The starting design was a helical minibinder of 93 residues, set against a bacterial DUF1330 domain-containing protein.

Target: MAAYAIGRLQMRDPSWLAEYGPKTAALVEKHGGKYVVRGGAMERLEGEGDLPSVVVVLEFPSMEQAKAWYNDPEYEPMIKLRQGGSDLDLVLVEGL

Starting design: DDLVEDALEVLEDLRELMKQFGDDAEDYFEEHEDDFIEELLSKPSADSVFDFYDFFMELYDKAEKNGASEEQLEEFKELMKEFFSLYFELLNQ

All structures and binding outcomes described here were computed, and experiments might show something different.

The binder met the target with its third and fourth helices. On helix 3, V49 lay against target P14, F50 against the target's strand residues M11 and V54, and Y53 against target L17, G21 and R38. Binder D54 formed a salt bridge with that arginine, while M57 and Y60 gathered around target P22. On helix 4, K77 also reached target P22, M80 met target A18, F84 covered target P14 and L17, and F88 rested on the target's loop from R12 to P14.

Each variant was made from the template, meaning the best design up to that point. Edited positions always belong to the binder.

## Variant 1: position 54

The sequence containing D to E at position 54 was predicted to bind about as tightly as the template. Glutamate is one methylene longer than aspartate, and it formed the same salt bridge with target R38. The extra reach brought no evident benefit, so D54 stayed.

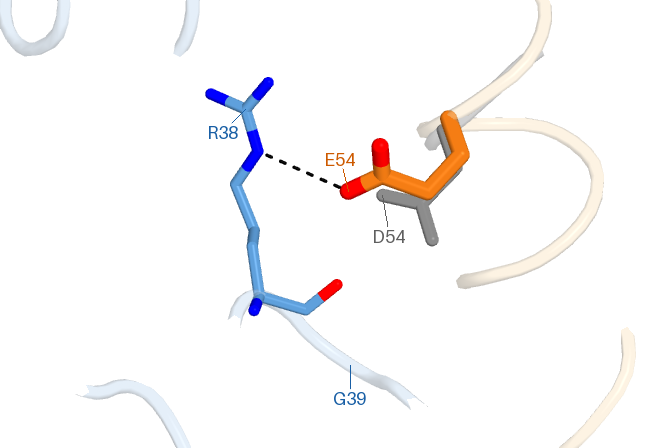
D to E at position 54, with the old side chain in gray, the new one in orange, and target R38 and G39 in blue. Each close-up shows one of several predicted models, with close polar atoms joined by dashes; the discussion ignores those that don't recur across predictions.

## Variant 2: position 88

With F to Y at position 88, modelled binding held steady. The ring still lay on target D13 and P14, though it no longer met R12. This loop seemed to tolerate an added hydroxyl without rewarding it, and the template kept F88.

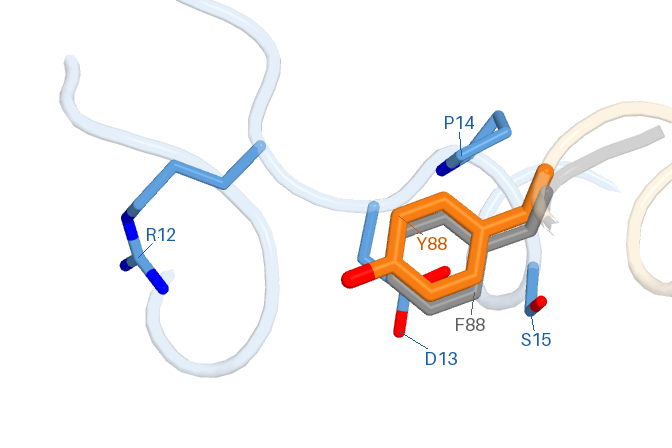
F to Y at position 88, beside target R12 to S15.

## Variant 3: position 49

After V to I at position 49, the binder was expected to hold the target about as tightly as the template did. Both branched, nonpolar side chains leaned on target P14, and the extra carbon found no new partner. V49 remained.

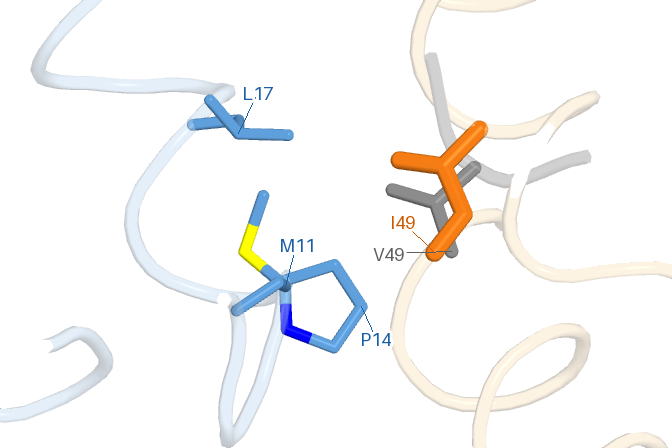
V to I at position 49, with target M11, P14 and L17.

## Variant 4: positions 47, 49, 80 and 81

This variant combined D to W at position 47, V to T at 49, M to L at 80 and K to D at 81. Its predicted grip loosened sharply. In the template, V49 and M80 had met target P14 and A18 respectively, K81 had grazed target A18, and D47 had lacked a steady partner. The variant could not be placed reliably on the target, so no single edit could be blamed, and all were dropped.

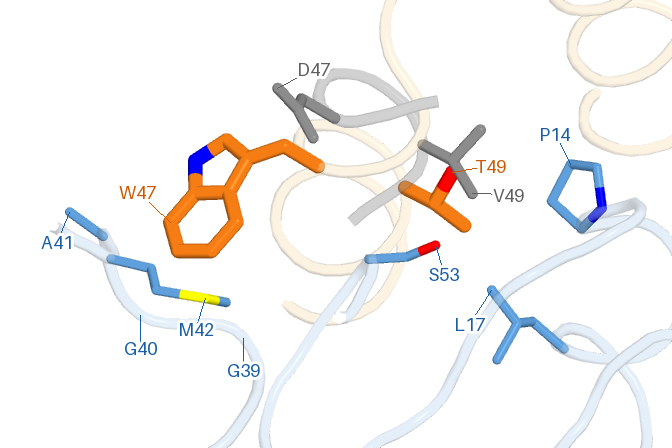
D to W at position 47 and V to T at 49, with target P14, L17, G39 to M42 and S53.

## Variant 5: positions 50, 54, 57 and 84

Together, F to V at position 50, D to N at 54, M to P at 57 and F to T at 84 lowered computed affinity and were discarded. No dependable bound structure emerged. The edits removed the rings facing target M11 and P14, neutralized the partner of target R38, and put a proline, which tends to break helices, into helix 3. Their separate effects could not be told apart.

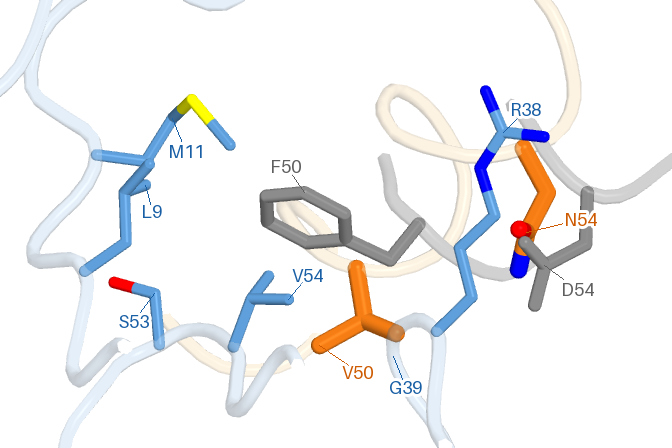
F to V at position 50 and D to N at 54, near target M11, R38, G39 and V54.

## Variant 6: position 81

The sequence containing K to W at position 81 was predicted to bind far more loosely, and K81 stayed. The lysine had only brushed target A18, and the variant's placement was uncertain, so the contacts did not explain so large a loss. A rigid indole may have lacked room where a flexible lysine could bend away.

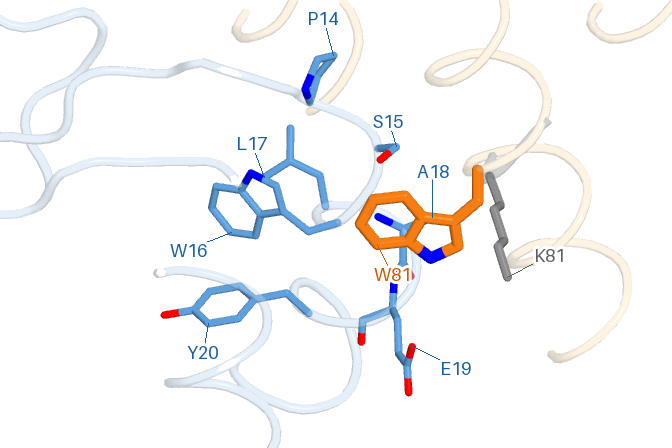
K to W at position 81, laid onto the template's pose beside target P14 to Y20.

## Variant 7: position 84

With F to I at position 84, predicted binding weakened. Phenylalanine had spanned target P14 and L17, whereas the isoleucine variant found no clear way to sit. Hydrophobicity alone was apparently insufficient, perhaps because a short, branched side chain could not replace a broad ring. F84 was retained.

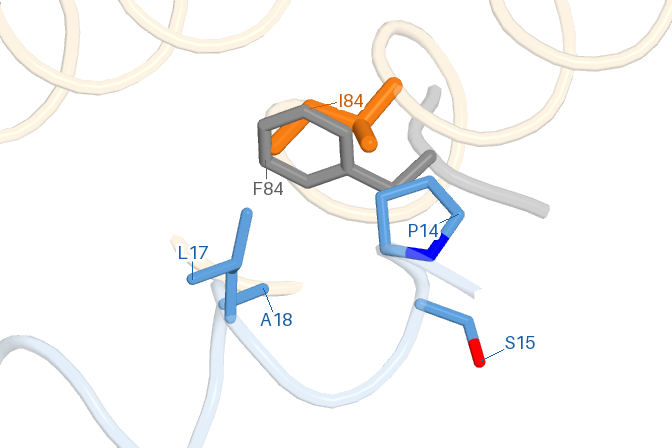
F to I at position 84, with target P14, S15, L17 and A18.

## Variant 8: position 54

After D to N at position 54, the binder was expected to hold the target more tightly than the template did. The salt bridge gave way to hydrogen bonds with both the side chain and the backbone of target R38. An amide can donate as well as accept hydrogen bonds, which may explain why it outdid both aspartate and glutamate. This variant became the template. The same edit had been present in variant 5, showing how a losing combination can hide a useful change.

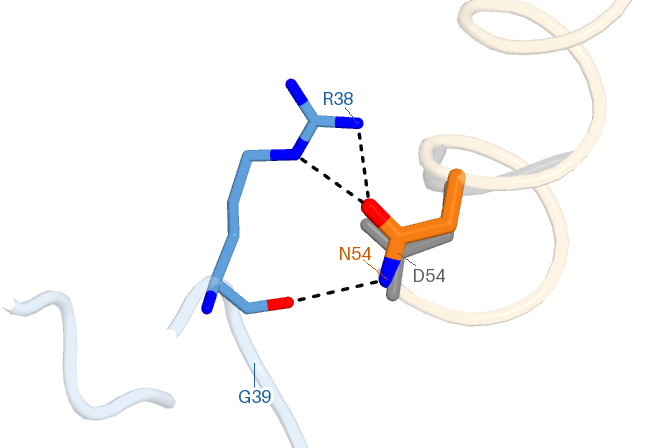
D to N at position 54, beside target R38 and G39.

## Variant 9: position 88

With F to W at position 88, the modelled grip neither tightened nor loosened. The larger ring kept target D13 and P14 and also reached R12. Phenylalanine, tyrosine and tryptophan thus looked about equally suited to this loop, and the template was unchanged.

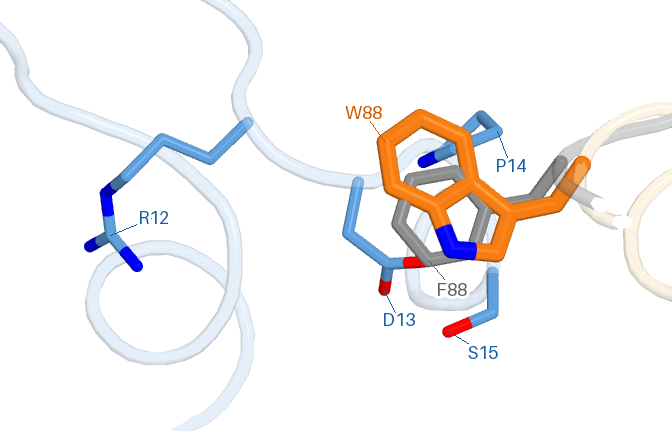
F to W at position 88, with target R12 to S15.

## Variant 10: position 84

In silico, F to H at position 84 lowered affinity and was not kept. Histidine still lay against target P14 and L17, so the partners alone did not explain the drop. Its smaller, more polar ring was probably a poorer match for these nonpolar residues.

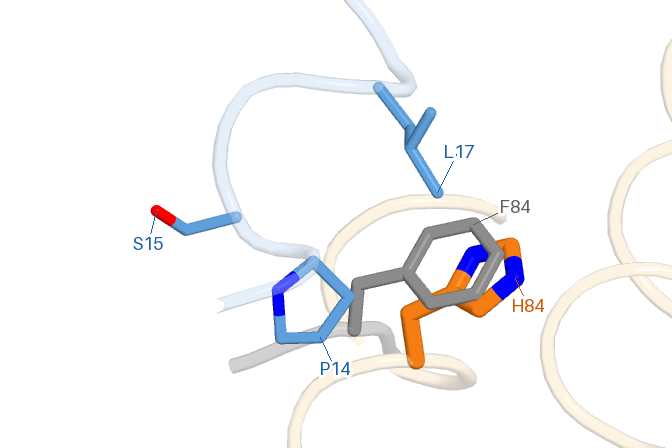
F to H at position 84, with target P14, S15 and L17.

## Variant 11: positions 77, 84, 85 and 88

The sequence containing K to Y at position 77, F to Y at 84, S to L at 85 and F to Q at 88 was predicted to bind far more loosely and was set aside. These edits altered much of the helix 4 face, including both rings around target P14, the lysine at target P22 and the serine near target S15. Without a trustworthy bound structure, the cause remained open.

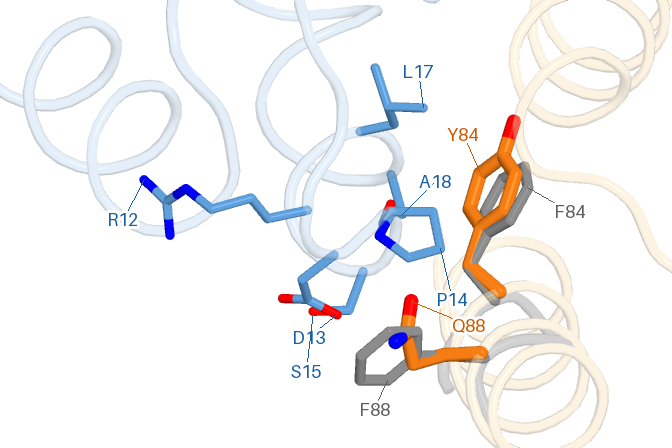
F to Y at position 84 and F to Q at 88, with target R12 to S15, L17 and A18.

## Variant 12: position 84

With F to A at position 84, computed binding weakened greatly, and the binder's placement became uncertain. A methyl group presumably left target P14 and L17 largely uncovered. The loss exceeded those with isoleucine or histidine, suggesting that bulk mattered alongside shape and polarity. F84 stayed.

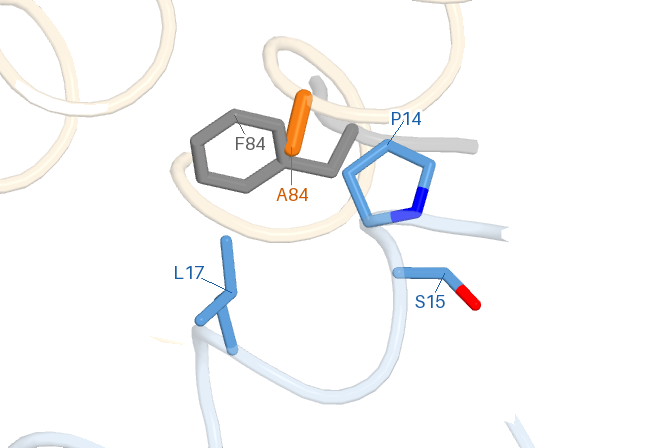
F to A at position 84, with target P14, S15 and L17.

## Variant 13: positions 49, 60, 77 and 81

After V to F at position 49, Y to A at 60, K to A at 77 and K to H at 81, the binder was expected to hold on far more loosely than the template. F49 settled against target M11 and L17, and H81 against target S15, but both alanines gave up target P22. Binder F50 also lost target L17 and R38, and binder Y53 lost target G21. The new contacts apparently could not repay these losses, and none of the edits was kept.

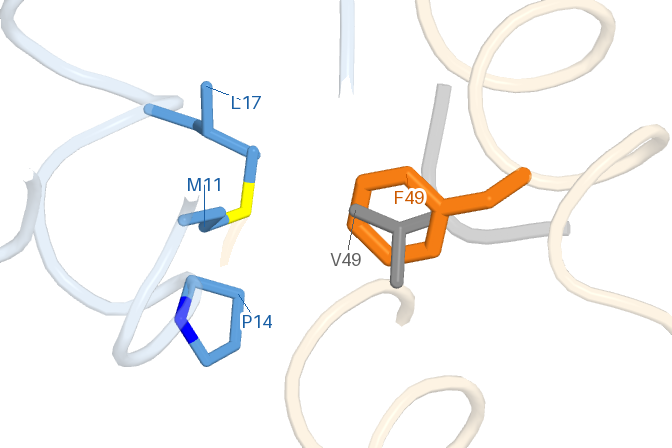
V to F at position 49, with target M11, P14 and L17.

## Variant 14: position 47

With D to Q at position 47, the predicted grip tightened. Aspartate had made no lasting contact, whereas glutamine formed a hydrogen bond to the backbone of target G39. Glycine leaves its backbone accessible, and the longer amide probably had the reach and chemistry to use it. Q47 joined N54 in the template.

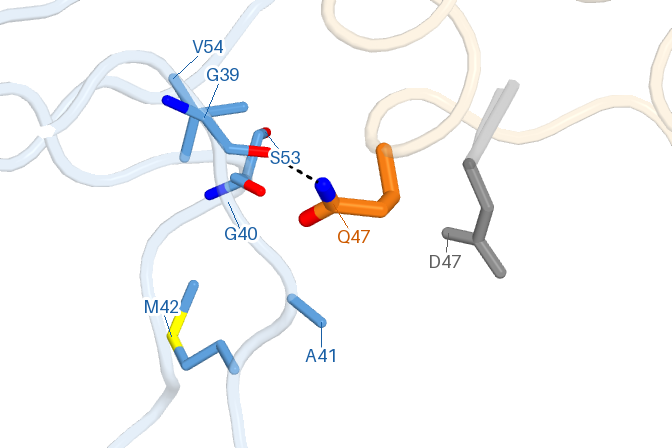
D to Q at position 47, with target G39 to M42, S53 and V54.

## Variant 15: positions 46, 57, 85 and 88

In silico, A to E at position 46, M to L at 57, S to I at 85 and F to W at 88 together raised affinity, and all entered the template. Where the smaller residues had only skimmed the surface, E46 formed a hydrogen bond to target S53 and I85 rested on target S15. L57 kept methionine's contacts with target G21, P22 and R38. W88 held target P14 while exchanging D13 for M11 and R12.

Neighbouring contacts shifted too. Binder F56 gained target A18 and P22, binder F50 traded target L17 and R38 for S53, and binder V49 left target P14. Fuller coverage of the site's edges may have helped, but no edit could be credited individually, and W88 alone had been neutral in an earlier template.

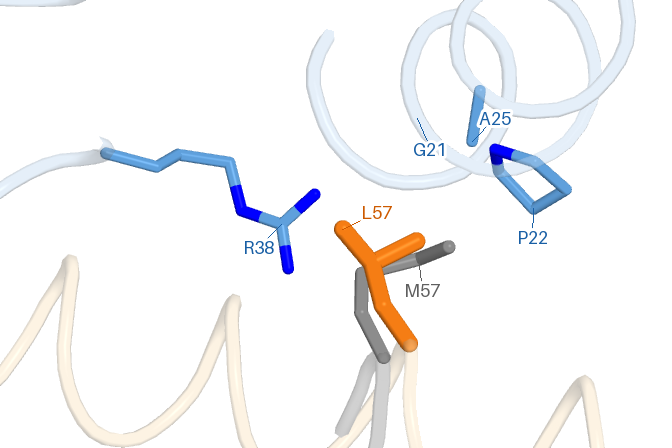
M to L at position 57, with target G21, P22, A25 and R38.

## Variant 16: position 47

The sequence containing Q to R at position 47 was predicted to bind more loosely. Arginine lost the hydrogen bond to target G39 and merely grazed the stretch from there to M42. Although it is a good donor, its length and geometry seemed unsuitable, so Q47 stayed.

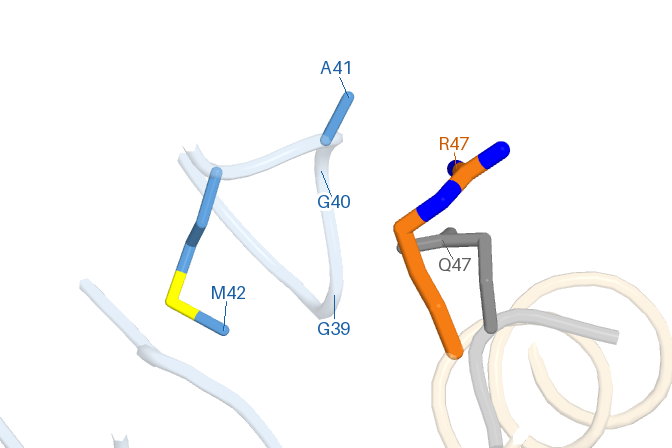
Q to R at position 47, beside target G39 to M42.

## Variant 17: position 47

With Q to I at position 47, modelled binding weakened, and the edit was dropped. Isoleucine's side chain cannot form hydrogen bonds, and it only brushed target A41. Elsewhere, binder M80 gained target A18, binder F56 and K77 lost it, and F56 also left target P22. Both replacements for glutamine thus pointed to the value of the bond to target G39.

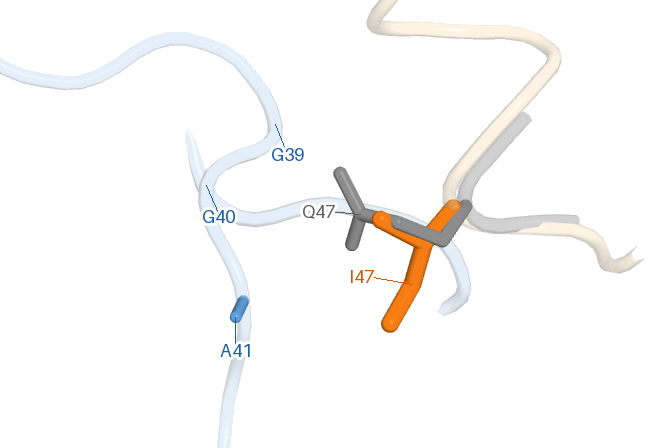
Q to I at position 47, beside target G39, G40 and A41.

## Variant 18: positions 46, 50, 53 and 81

This variant carried E to L at position 46, F to Y at 50, Y to R at 53 and K to V at 81. Its computed grip loosened greatly, and the template stood. No reliable arrangement was found, so explanations were tentative. L46 could not keep the hydrogen bond to target S53, Y50 brought a hydroxyl toward nonpolar target M11 and V54, and R53 may have been repelled by target R38. V81 shortened a side chain that had met target S15.

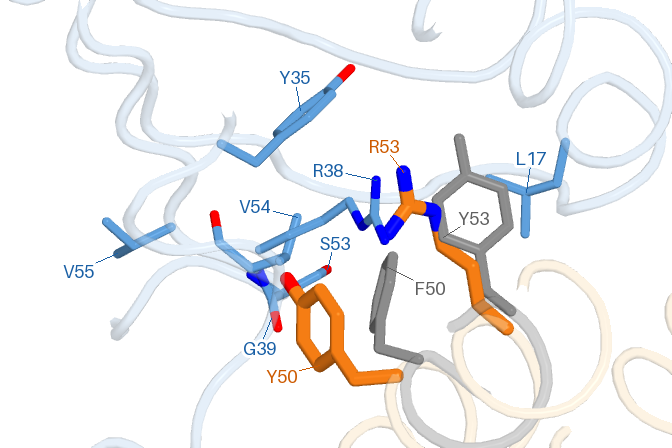
F to Y at position 50 and Y to R at 53, laid onto the template's pose near target L17, R38, S53 and V54.

## Variant 19: position 77

In silico, K to Y at position 77 lowered affinity steeply and was rejected. Lysine had lain against target A18 and formed a salt bridge with target E19. Tyrosine touched both, along with target P22, but carried no charge. Losing the ion pair was the likeliest cause, even though an unfavorable approach between binder E74 and target E19 also disappeared.

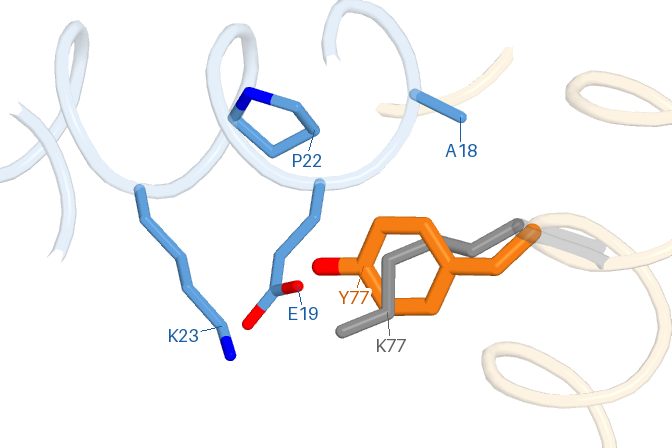
K to Y at position 77, with target A18, E19, P22 and K23.

## The resulting design

The best design was variant 15, predicted to bind far better than the start and modelled with a confident interface. It carried the new residues E46, Q47, N54, L57, I85 and W88.

Final design: DDLVEDALEVLEDLRELMKQFGDDAEDYFEEHEDDFIEELLSKPSEQSVFDFYNFFLELYDKAEKNGASEEQLEEFKELMKEFFILYWELLNQ

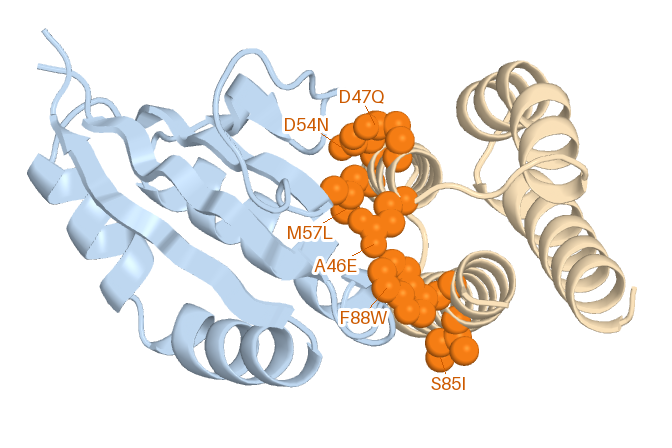
The whole final complex, with the target in pale blue, the binder in pale orange, and side chains that differ from the start as orange spheres.

The predictions favored a binder with a largely aromatic centre. The clearest case was phenylalanine at position 84, over target P14, L17 and A18. F50 by the target's strands, Y53 by target L17 and R38, and F56, L57 and Y60 around target P22 completed that surface, although none was tested alone. Position 88 accepted any of the three large aromatics.

Around this centre, the predictions favored well-matched polar groups: asparagine at 54 for target R38, glutamine at 47 for the backbone of target G39, and lysine at 77 for target E19. E46 and I85 were supported only as part of a group. The changes to avoid, on this computed evidence, were a smaller or more polar residue at 84, tryptophan at 81, tyrosine in place of the charge at 77, and giving up the amide at 47.